# Reading the interface between a minibinder and a Nudix hydrolase domain

The starting design is a 63-residue minibinder with three helices. It rests mainly its second and third helices against the target, a Nudix hydrolase domain-containing protein from Exiguobacterium.

Target sequence: MYPLYRIIVAIIRKGDQLLIVHNQSGQEKRWSLPGGQIESGETLEQALRREVEEETGLTVTSSSFAFLTENFMPTYQAHSLVTYFDCEVSGVLDSNDPDEEIIETKWINQTDLAEYITSEDVRLPLSAYLEEQHKGYYMFEEMKW

Starting design: SSFLASLAKRKSFAFLIMLMAEADKLIKEVKKKKGGDDEEVEEEVEELREEAIAALREFAERR

The two are predicted to dock like this:
């Protein structure tokens, strides 16, 4: 019925800091964690490595499952499964996005998360993981974005 | 609008959210600007929603 969007997201930490990317399309801008859709034929790990490299220039050296969200957006007839991975990385930050969609990367303190990650249904599960290592499954029948 | 369609070309998770947020904004602007009857407003809102749905499906099909 609804198309299913299968998305991976990377949680990349340095001490109390979290790596985020600034997305731009025209005049519209939004901060997010690195991530994107899984492409045909990819495993989750392959998509994760590709997206992290494309958006940050970093290489994923190991990863572990953090949590998963299942989101329904009935207004727009959309359904997503978003899998979050806690990542260890190496290399130097260097966005290699030829479409110029990632305009910058930034290390933020986790206490500033709400200033950057404005979607409540993204922010609250992430905060639970970052603060208490809460792993699990979340379902939002009407995702707020 | 062609803006919604251009967002659908993006690969990242943020643009899925950005597309829906922009559609909401356009719909809100239509409702705010219209002093006409409610039926005309509802038709334009539905057209914007349908454009957003189509753009999202292009985003999914790109994969």
């Amino acid at each position: 019925m609804y198309p299913l969007y299968r998305i991976i997201v990377a949680i990349i930490r340095k001490g109390d800091q979290l790596l985020i990317v600034h997305n731009q399309s025209g005049q519209e801008k939004r901060w997010s964690l690195p991530g994107g859709q899984i492409e045909s034929g990819e495993t989750l790990e392959q998509a994760l490595r590709r997206e992290v490299e494309e958006e940050t220039g970093l290489t994923v050296t190991s990863s572990s499952f953090a949590f998963l969200t299942e989101n329904f957006m009935p207004t727009y007839q959309a359904h997503s499964l978003v899998t979050y991975f806690d990542c260890e990385v190496s290399g130097v930050l260097d966005s290699n996005d030829p479409d110029e969609e990632i305009i910058e990367t930034k290390w933020i303190n986790q206490t500033d998360l709400a200033e950057y990650i404005t979607s409540e249904d993204v922010r609250l599960p992430l905060s639970a993981y970052l603060e208490e290592q809460h792993k699990g499954y979340y379902m939002f029948e009407e995702m707020k974005w | 609008s062609s803006f919604l369609a251009s967002l659908a070309k993006r690969k990242s998770f943020a643009f899925l959210i950005m597309l829906m947020a922009e559609a909401d904004k356009l719909i809100k602007e239509v409702k705010k600007k219209k002093g006409g009857d409610d039926e005309e407003v509802e038709e334009e809102v539905e057209e914007l929603r349908e454009e957003a749905i189509a753009a999202l499906r292009e985003f999914a099909e790109r994969r």

On binder helix 2, Phe13 sits among the target's Ile7, Val82 and Val122, while Met20 and Asp24 meet its Tyr76 and Trp145. Helix 3 runs from target Tyr76 to Tyr5 and Gln37, and the loop after helix 1 reaches target Gln37 and Glu101.

All structures and binding outcomes here are computed predictions, not measurements. Each step mutates the template, meaning the best design so far.

## Helix 3 and the loop after helix 1

Step 1 introduces R49K and A60G, and the mutant is classified as enhancing predicted affinity. Binder Arg49 lies against target Tyr76, whereas Lys49 keeps the positive charge and lies against Thr75. Binder Gly60 largely gives up alanine's contact with target Tyr5. These contacts do not explain the gain, and neither mutation is tested alone. Both enter the template.

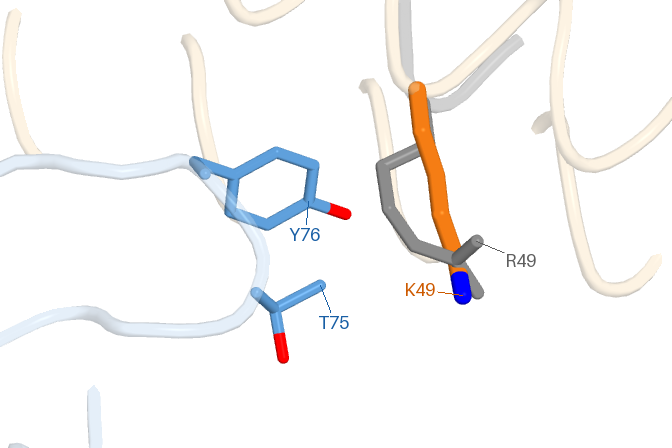
R49K beside target Thr75 and Tyr76, with the old side chain gray, the new one orange and target residues blue. Dashes in these pictures mark polar contacts in a single prediction; the text follows the consensus of the predictions, so the two can differ.

In step 2, the F3L, K11L, K49R, F59Q variant is predicted to perform far worse than the template. It has no reliable pose, so only the old contacts can guide us. Removing binder Lys11's salt bridge to target Glu39, or the Phe59 ring from target Tyr5 and Gln37, could contribute. The template stays.

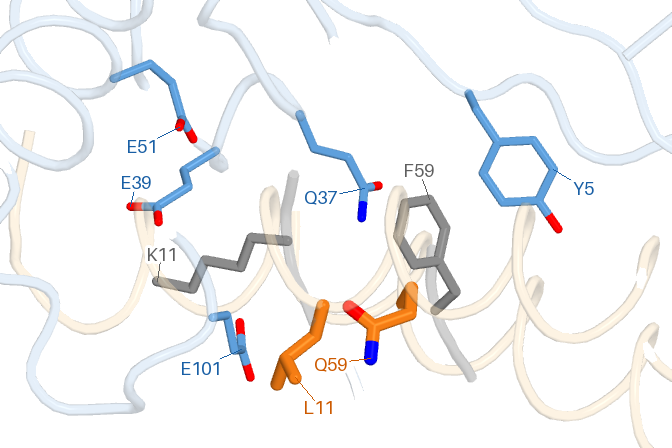
K11L and F59Q, laid onto the earlier pose, with target Tyr5, Gln37 and Glu39.

## Helix 2 and its flanking contacts

Relative to the template, step 3's K11E, A14L, F15I and A52V make the modelled interaction far weaker, and are dropped. The binder cannot be placed with confidence. Its Glu11 would put a negative charge near target Glu39, and Leu14 and Val52 may crowd sites where alanines fit against target Asn23 and Tyr76.

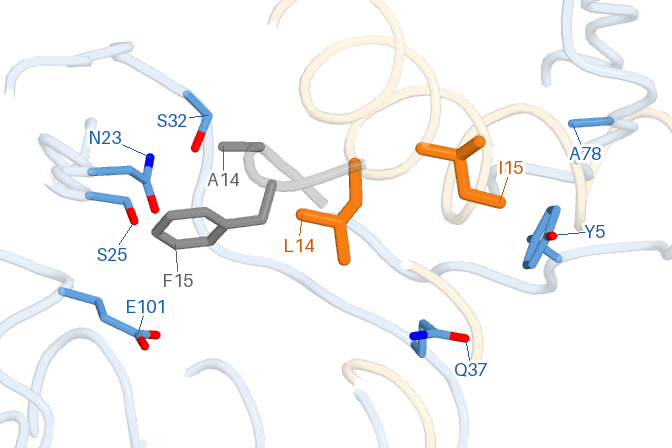
A14L and F15I, overlaid on the earlier pose, with target Asn23, Ser25 and Glu101.

Step 4 sets R10Y, F13S, L16I and M18D against the template, and predicted binding is far inferior. No dependable pose emerges. Serine cannot fill binder Phe13's hydrophobic site, tyrosine cannot keep Arg10's salt bridge to target Glu101, and binder Asp18 would sit near the target's acidic Glu28. Any of these may matter, and none is kept.

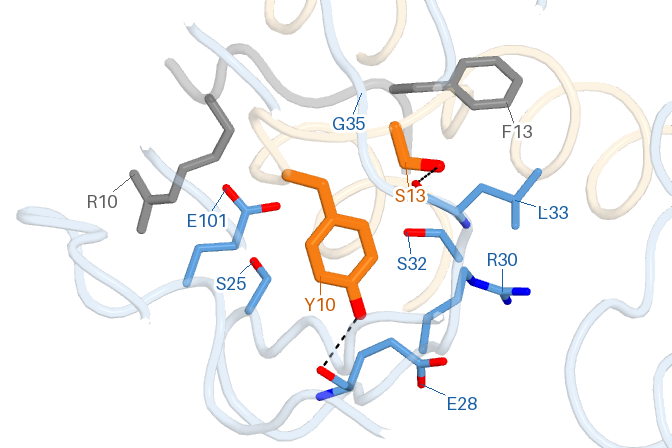
F13S and R10Y with target Ser32, Gly35 and Glu101.

Binding after step 5's F15S, M18S, A23W and K25V is computed to be far weaker, so the template stands. The pose is uncertain. Small serines replace binder side chains that cover target Asn23 to Ser25 and Glu28 to Arg30, and the salt bridge from binder Lys25 to Glu28 becomes impossible. The new tryptophan might also crowd target Tyr76.

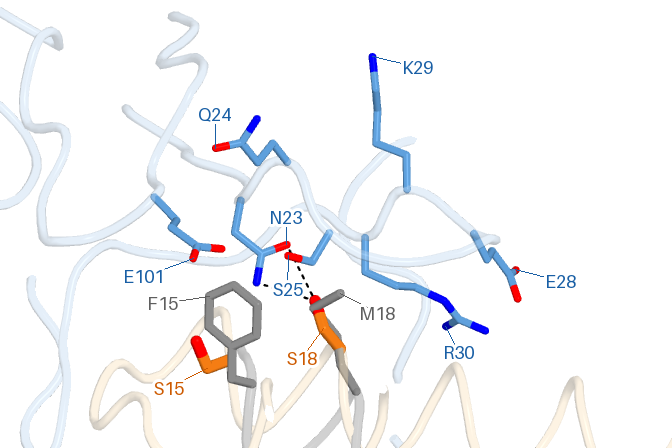
M18S and F15S with target Asn23, Ser25, Glu28 and Arg30.

Step 6, R10A with R57Y, is classified as reducing predicted affinity and is discarded. Binder Ala10 loses arginine's packing and salt bridge with target Glu101, while position 57 only grazes the target with either side chain. The lost Glu101 contact is the likelier cause, though it is not isolated.

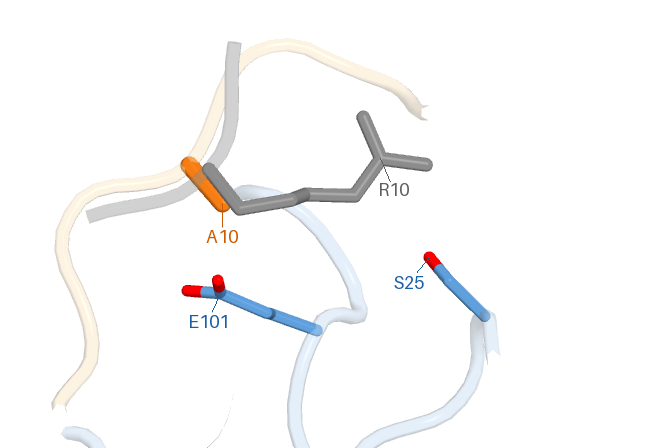
R10A with target Ser25 and Glu101.

## Around target Tyr5, Asn23 and Tyr76

In step 7, the F59W variant is predicted to perform better than the template. Binder Trp59 keeps the packing against target Tyr5 and Gln37 and the backbone hydrogen bond with Gln37, and also reaches Ile7. Elsewhere, binder Met18 gains contact with target Ser25, and binder Leu56 loses a backbone hydrogen bond with Tyr5. The larger ring probably helps by burying more nonpolar surface. F59W is carried forward.

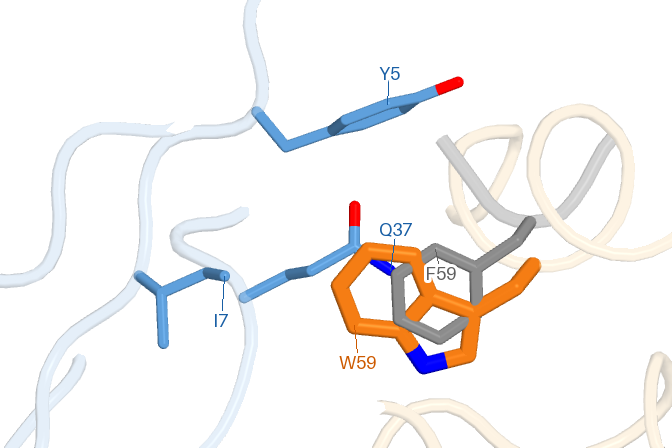
F59W with target Tyr5, Ile7 and Gln37.

Relative to this template, step 8's K11R, F15A, M20L and K49I make the predicted interaction far weaker. In the template, binder Phe15 touches target Asn23, Met20 touches target Met73, Tyr76 and Trp145, and Lys49 touches target Thr75. Without a trustworthy new pose, the contacts cannot identify the cause. The set is rejected.

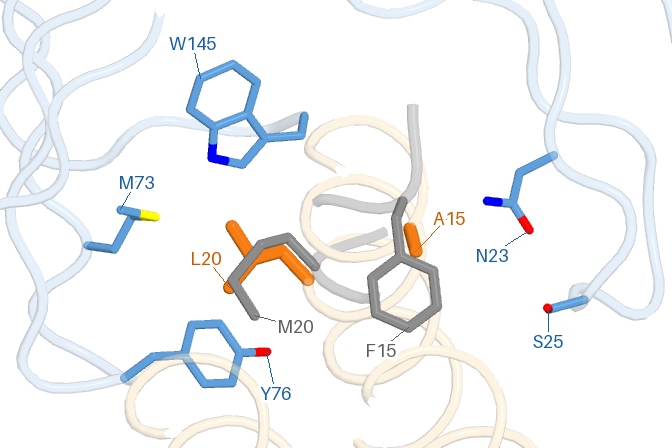
M20L and F15A, laid onto the earlier pose, with target Asn23, Met73, Tyr76 and Trp145.

Step 9 compares F15W, A21G, I53F and R57N with the template, and modelled binding is far inferior. Placement is again unreliable. Glycine may loosen helix 2 where binder Ala21 meets target Arg30, and the larger rings may fit poorly against target Asn23 and Tyr76. Nothing is retained.

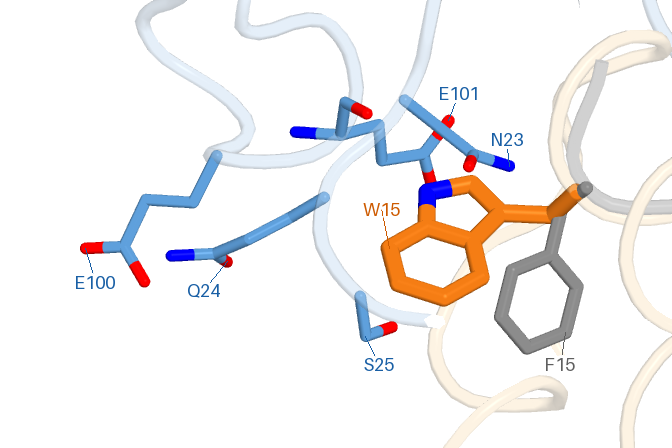
F15W with target Asn23, Gln24, Ser25 and Glu101.

## Around target Ser32, Gly35 and Trp145

Binding after step 10's I17Q is predicted to be far weaker, and the template is unchanged. Like isoleucine, binder Gln17 lies against target Arg30 and Trp145, and it adds a hydrogen bond to Ser32. Nearby contacts shift: binder Phe13 trades target Ser32 for Val122, and binder Met20 leaves target Met73. In these surroundings, the new bond may not repay the cost of taking an amide out of water.

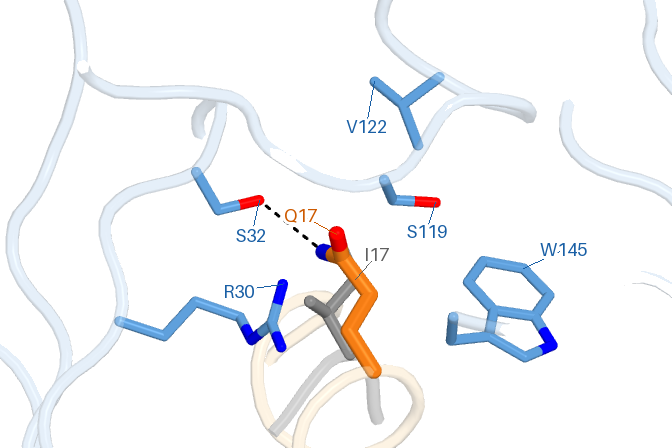
I17Q with target Arg30, Ser32 and Trp145.

Step 11 combines K11F, F13M, A14K and L56E, and is classified as greatly reducing predicted affinity. There is no convincing pose. Flexible methionine replaces the binder ring beside target Ile7, Val9 and Trp145, and a charge replaces binder Leu56 against target Tyr5. Both plausibly disturb hydrophobic packing. The variant is set aside.

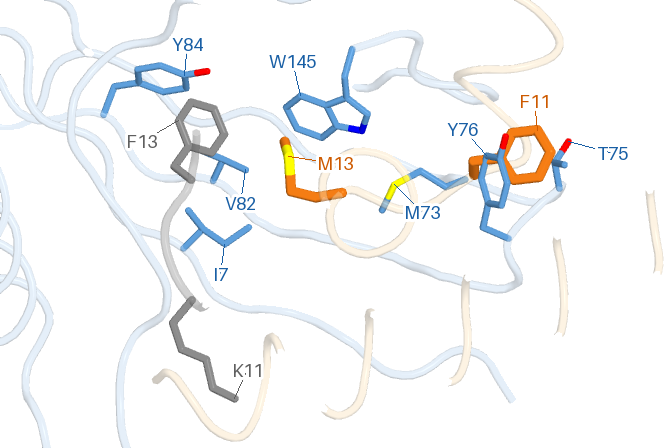
F13M and K11F, overlaid on the earlier pose, with target Ile7, Val82 and Trp145.

In step 12, the S6K variant is expected to perform worse than the template and is not kept. Neither side chain holds a steady target contact, so the effect appears indirect. Some contacts form elsewhere, but binder Phe13 leaves target Trp145 and binder Lys25 loses its salt bridge to target Glu28.

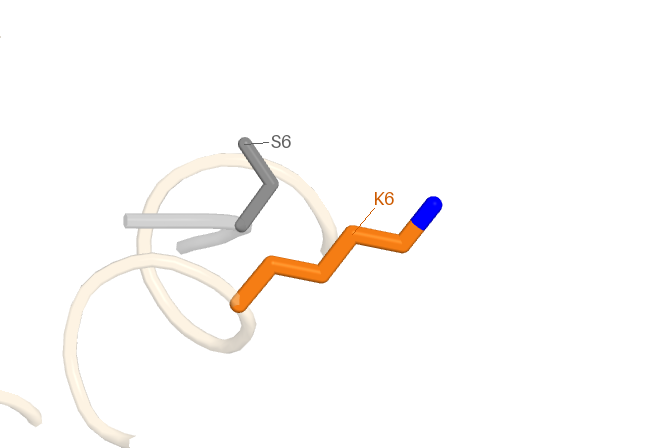
S6K, with no target residue close enough to be drawn.

Relative to the template, step 13's F13W, F15A, I17Q and M20L make the predicted interaction stronger, and all four are carried forward. Binder Trp13 keeps the backbone hydrogen bond to target Gly35 and the contacts with Ile7, Val9 and Trp145, while exchanging Ser32 for Val82. Binder Gln17 hydrogen-bonds to target Arg30, Leu20 keeps methionine's partners, and Ala15 gives up target Asn23.

Context matters: I17Q alone is strongly unfavorable, and F15A and M20L belong to the rejected set of step 8. Perhaps the repacked neighbors steer the glutamine toward target Arg30 instead of Ser32, but no single mutation can take the credit.

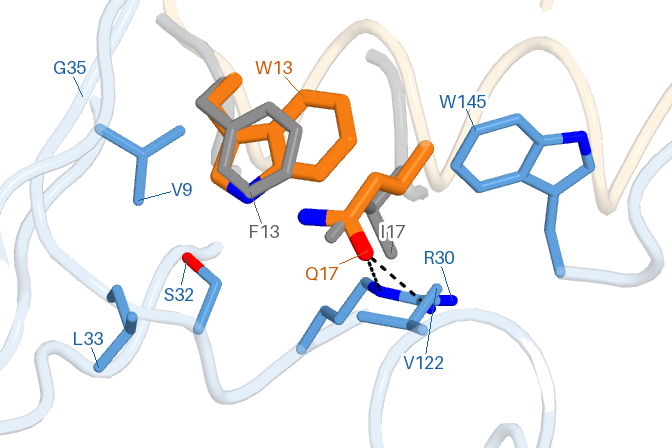
F13W and I17Q with target Val9, Arg30, Gly35 and Trp145.

Step 14 sets W13Y against the new template, and its computed binding is inferior. Binder Tyr13 keeps tryptophan's partners and adds a hydrogen bond to target Tyr84, while binder Gln17 gains one to target Ser32. However, binder Lys11 loses its backbone bond to target Gln37, and Leu16 and Ala21 lose target Ile7 and Trp145, respectively. Tryptophan's bulk seems to support the surrounding fit better, and it stays.

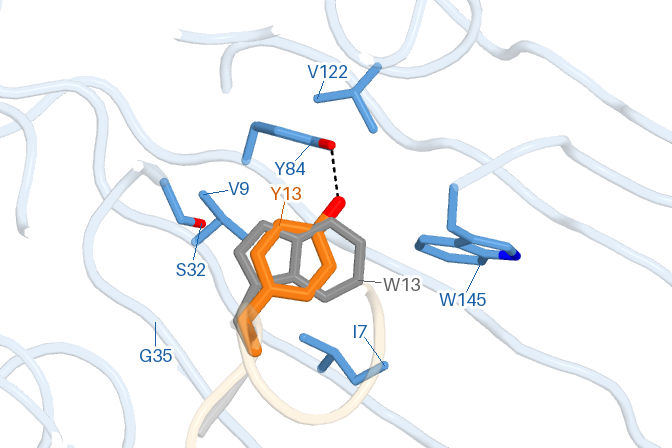
W13Y with target Ile7, Val9, Tyr84 and Trp145.

## The loop at target Glu101 and the face of helix 3

Binding after step 15's R10Q, I53V, L56D and E61D is predicted to be far weaker, and the set is dropped. The model finds no secure placement. Binder Asp56 would bring a short, charged side chain to target Tyr5, and Gln10 removes a positive charge beside target Glu101. Either could be costly.

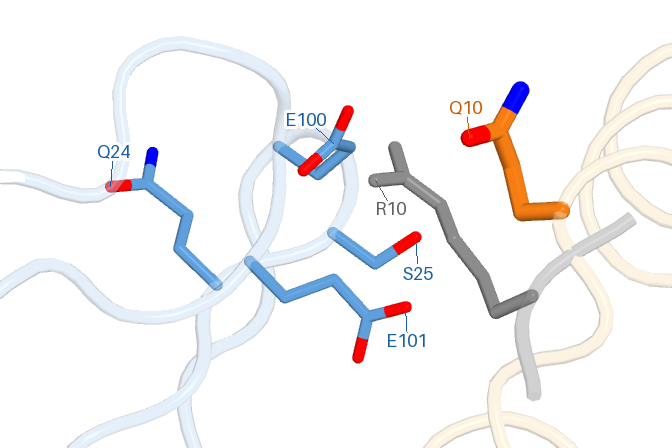
R10Q, laid onto the earlier pose, with target Ser25, Glu100 and Glu101.

Step 16, with L7F, R10N, K11E and L56R, is classified as sharply reducing predicted affinity. Its pose is unresolved. The binder loop loses two positive charges and gains a negative one near target Glu101, which may repel it, and Leu56 again gives way to a charged residue. The template holds.

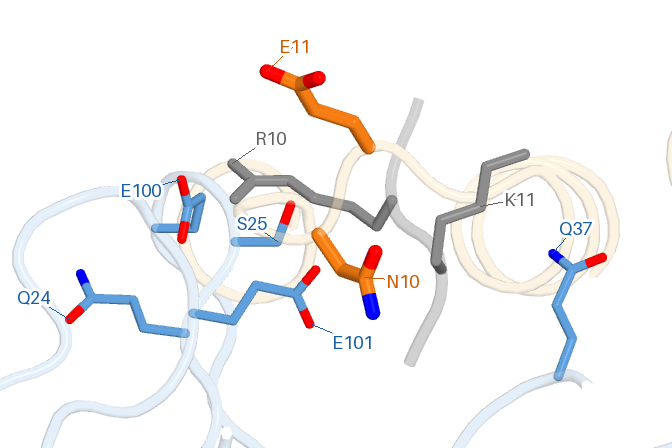
K11E and R10N, overlaid on the earlier pose, with target Gln37, Glu100 and Glu101.

In step 17, the K11N, S12R, L56W, G60Y variant is predicted to perform far worse than the template and is rejected. With no reliable pose, crowding is only a guess. Arginine replaces the small binder Ser12 that hydrogen-bonds to target Glu101, and two large rings arrive near target Tyr5, already covered by binder Trp59.

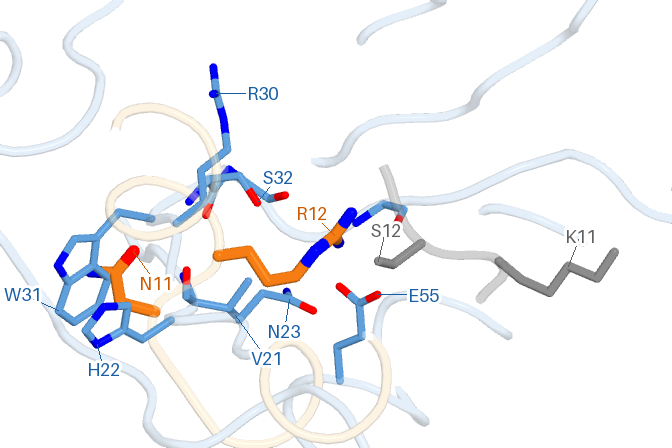
S12R and K11N, laid onto the earlier pose, with target Asn23, Arg30, Ser32 and Gly35.

Relative to the template, step 18's A23S and K49E make the modelled interaction weaker, and neither is kept. Binder Ser23 and Glu49 still touch target Tyr76 and Thr75, respectively. Yet binder Ile27 loses Tyr76, and Gln17 loses its hydrogen bond to target Arg30. Added polarity or the reversed charge may unsettle this patch.

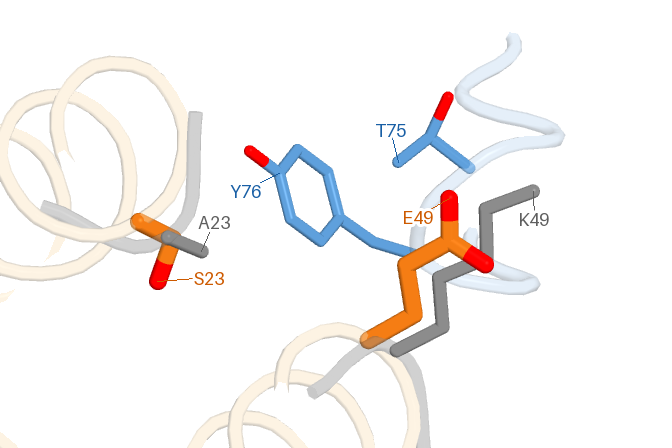
A23S and K49E with target Thr75 and Tyr76.

## The interface as a whole

The best design is the template from step 13. It carries F13W, F15A, I17Q, M20L, R49K, F59W and A60G, and is predicted to bind far better than the start, with a confidently modelled interface.

Final design: SSFLASLAKRKSWAALQMLLAEADKLIKEVKKKKGGDDEEVEEEVEELKEEAIAALREWGERR

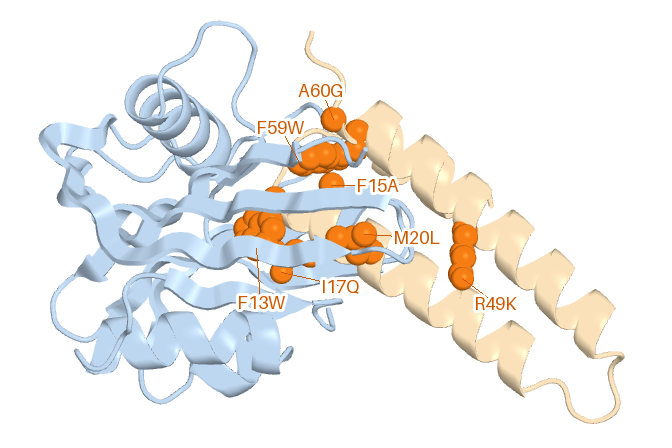
The whole final complex, with the target pale blue, the binder pale orange and side chains that differ from the start as orange spheres.

The predictions favor large aromatic side chains at two binder positions: Trp13 among target Ile7, Val9, Val82 and Trp145, and Trp59 against target Tyr5, Ile7 and Gln37. Nonpolar binder residues support them, with Leu56 at target Tyr5 and Leu20, Ala23, Ile27, Ala52 and Ile53 around target Tyr76, to which binder Asp24 hydrogen-bonds.

At the polar contacts, they favor a positively charged binder loop with Arg10 and a small Ser12 beside target Glu101, plus binder Lys49 at target Thr75, although this evidence comes from combined mutations. Binder Gln17 is favored only together with its accompanying helix 2 mutations.

Variants with a charge at binder position 56, an acidic residue at 11 or no ring at 13 all fare poorly in the predictions, each alongside other mutations, so these are choices to avoid provisionally. The predictions also argue against gaining a hydrogen bond at the expense of the packing around it.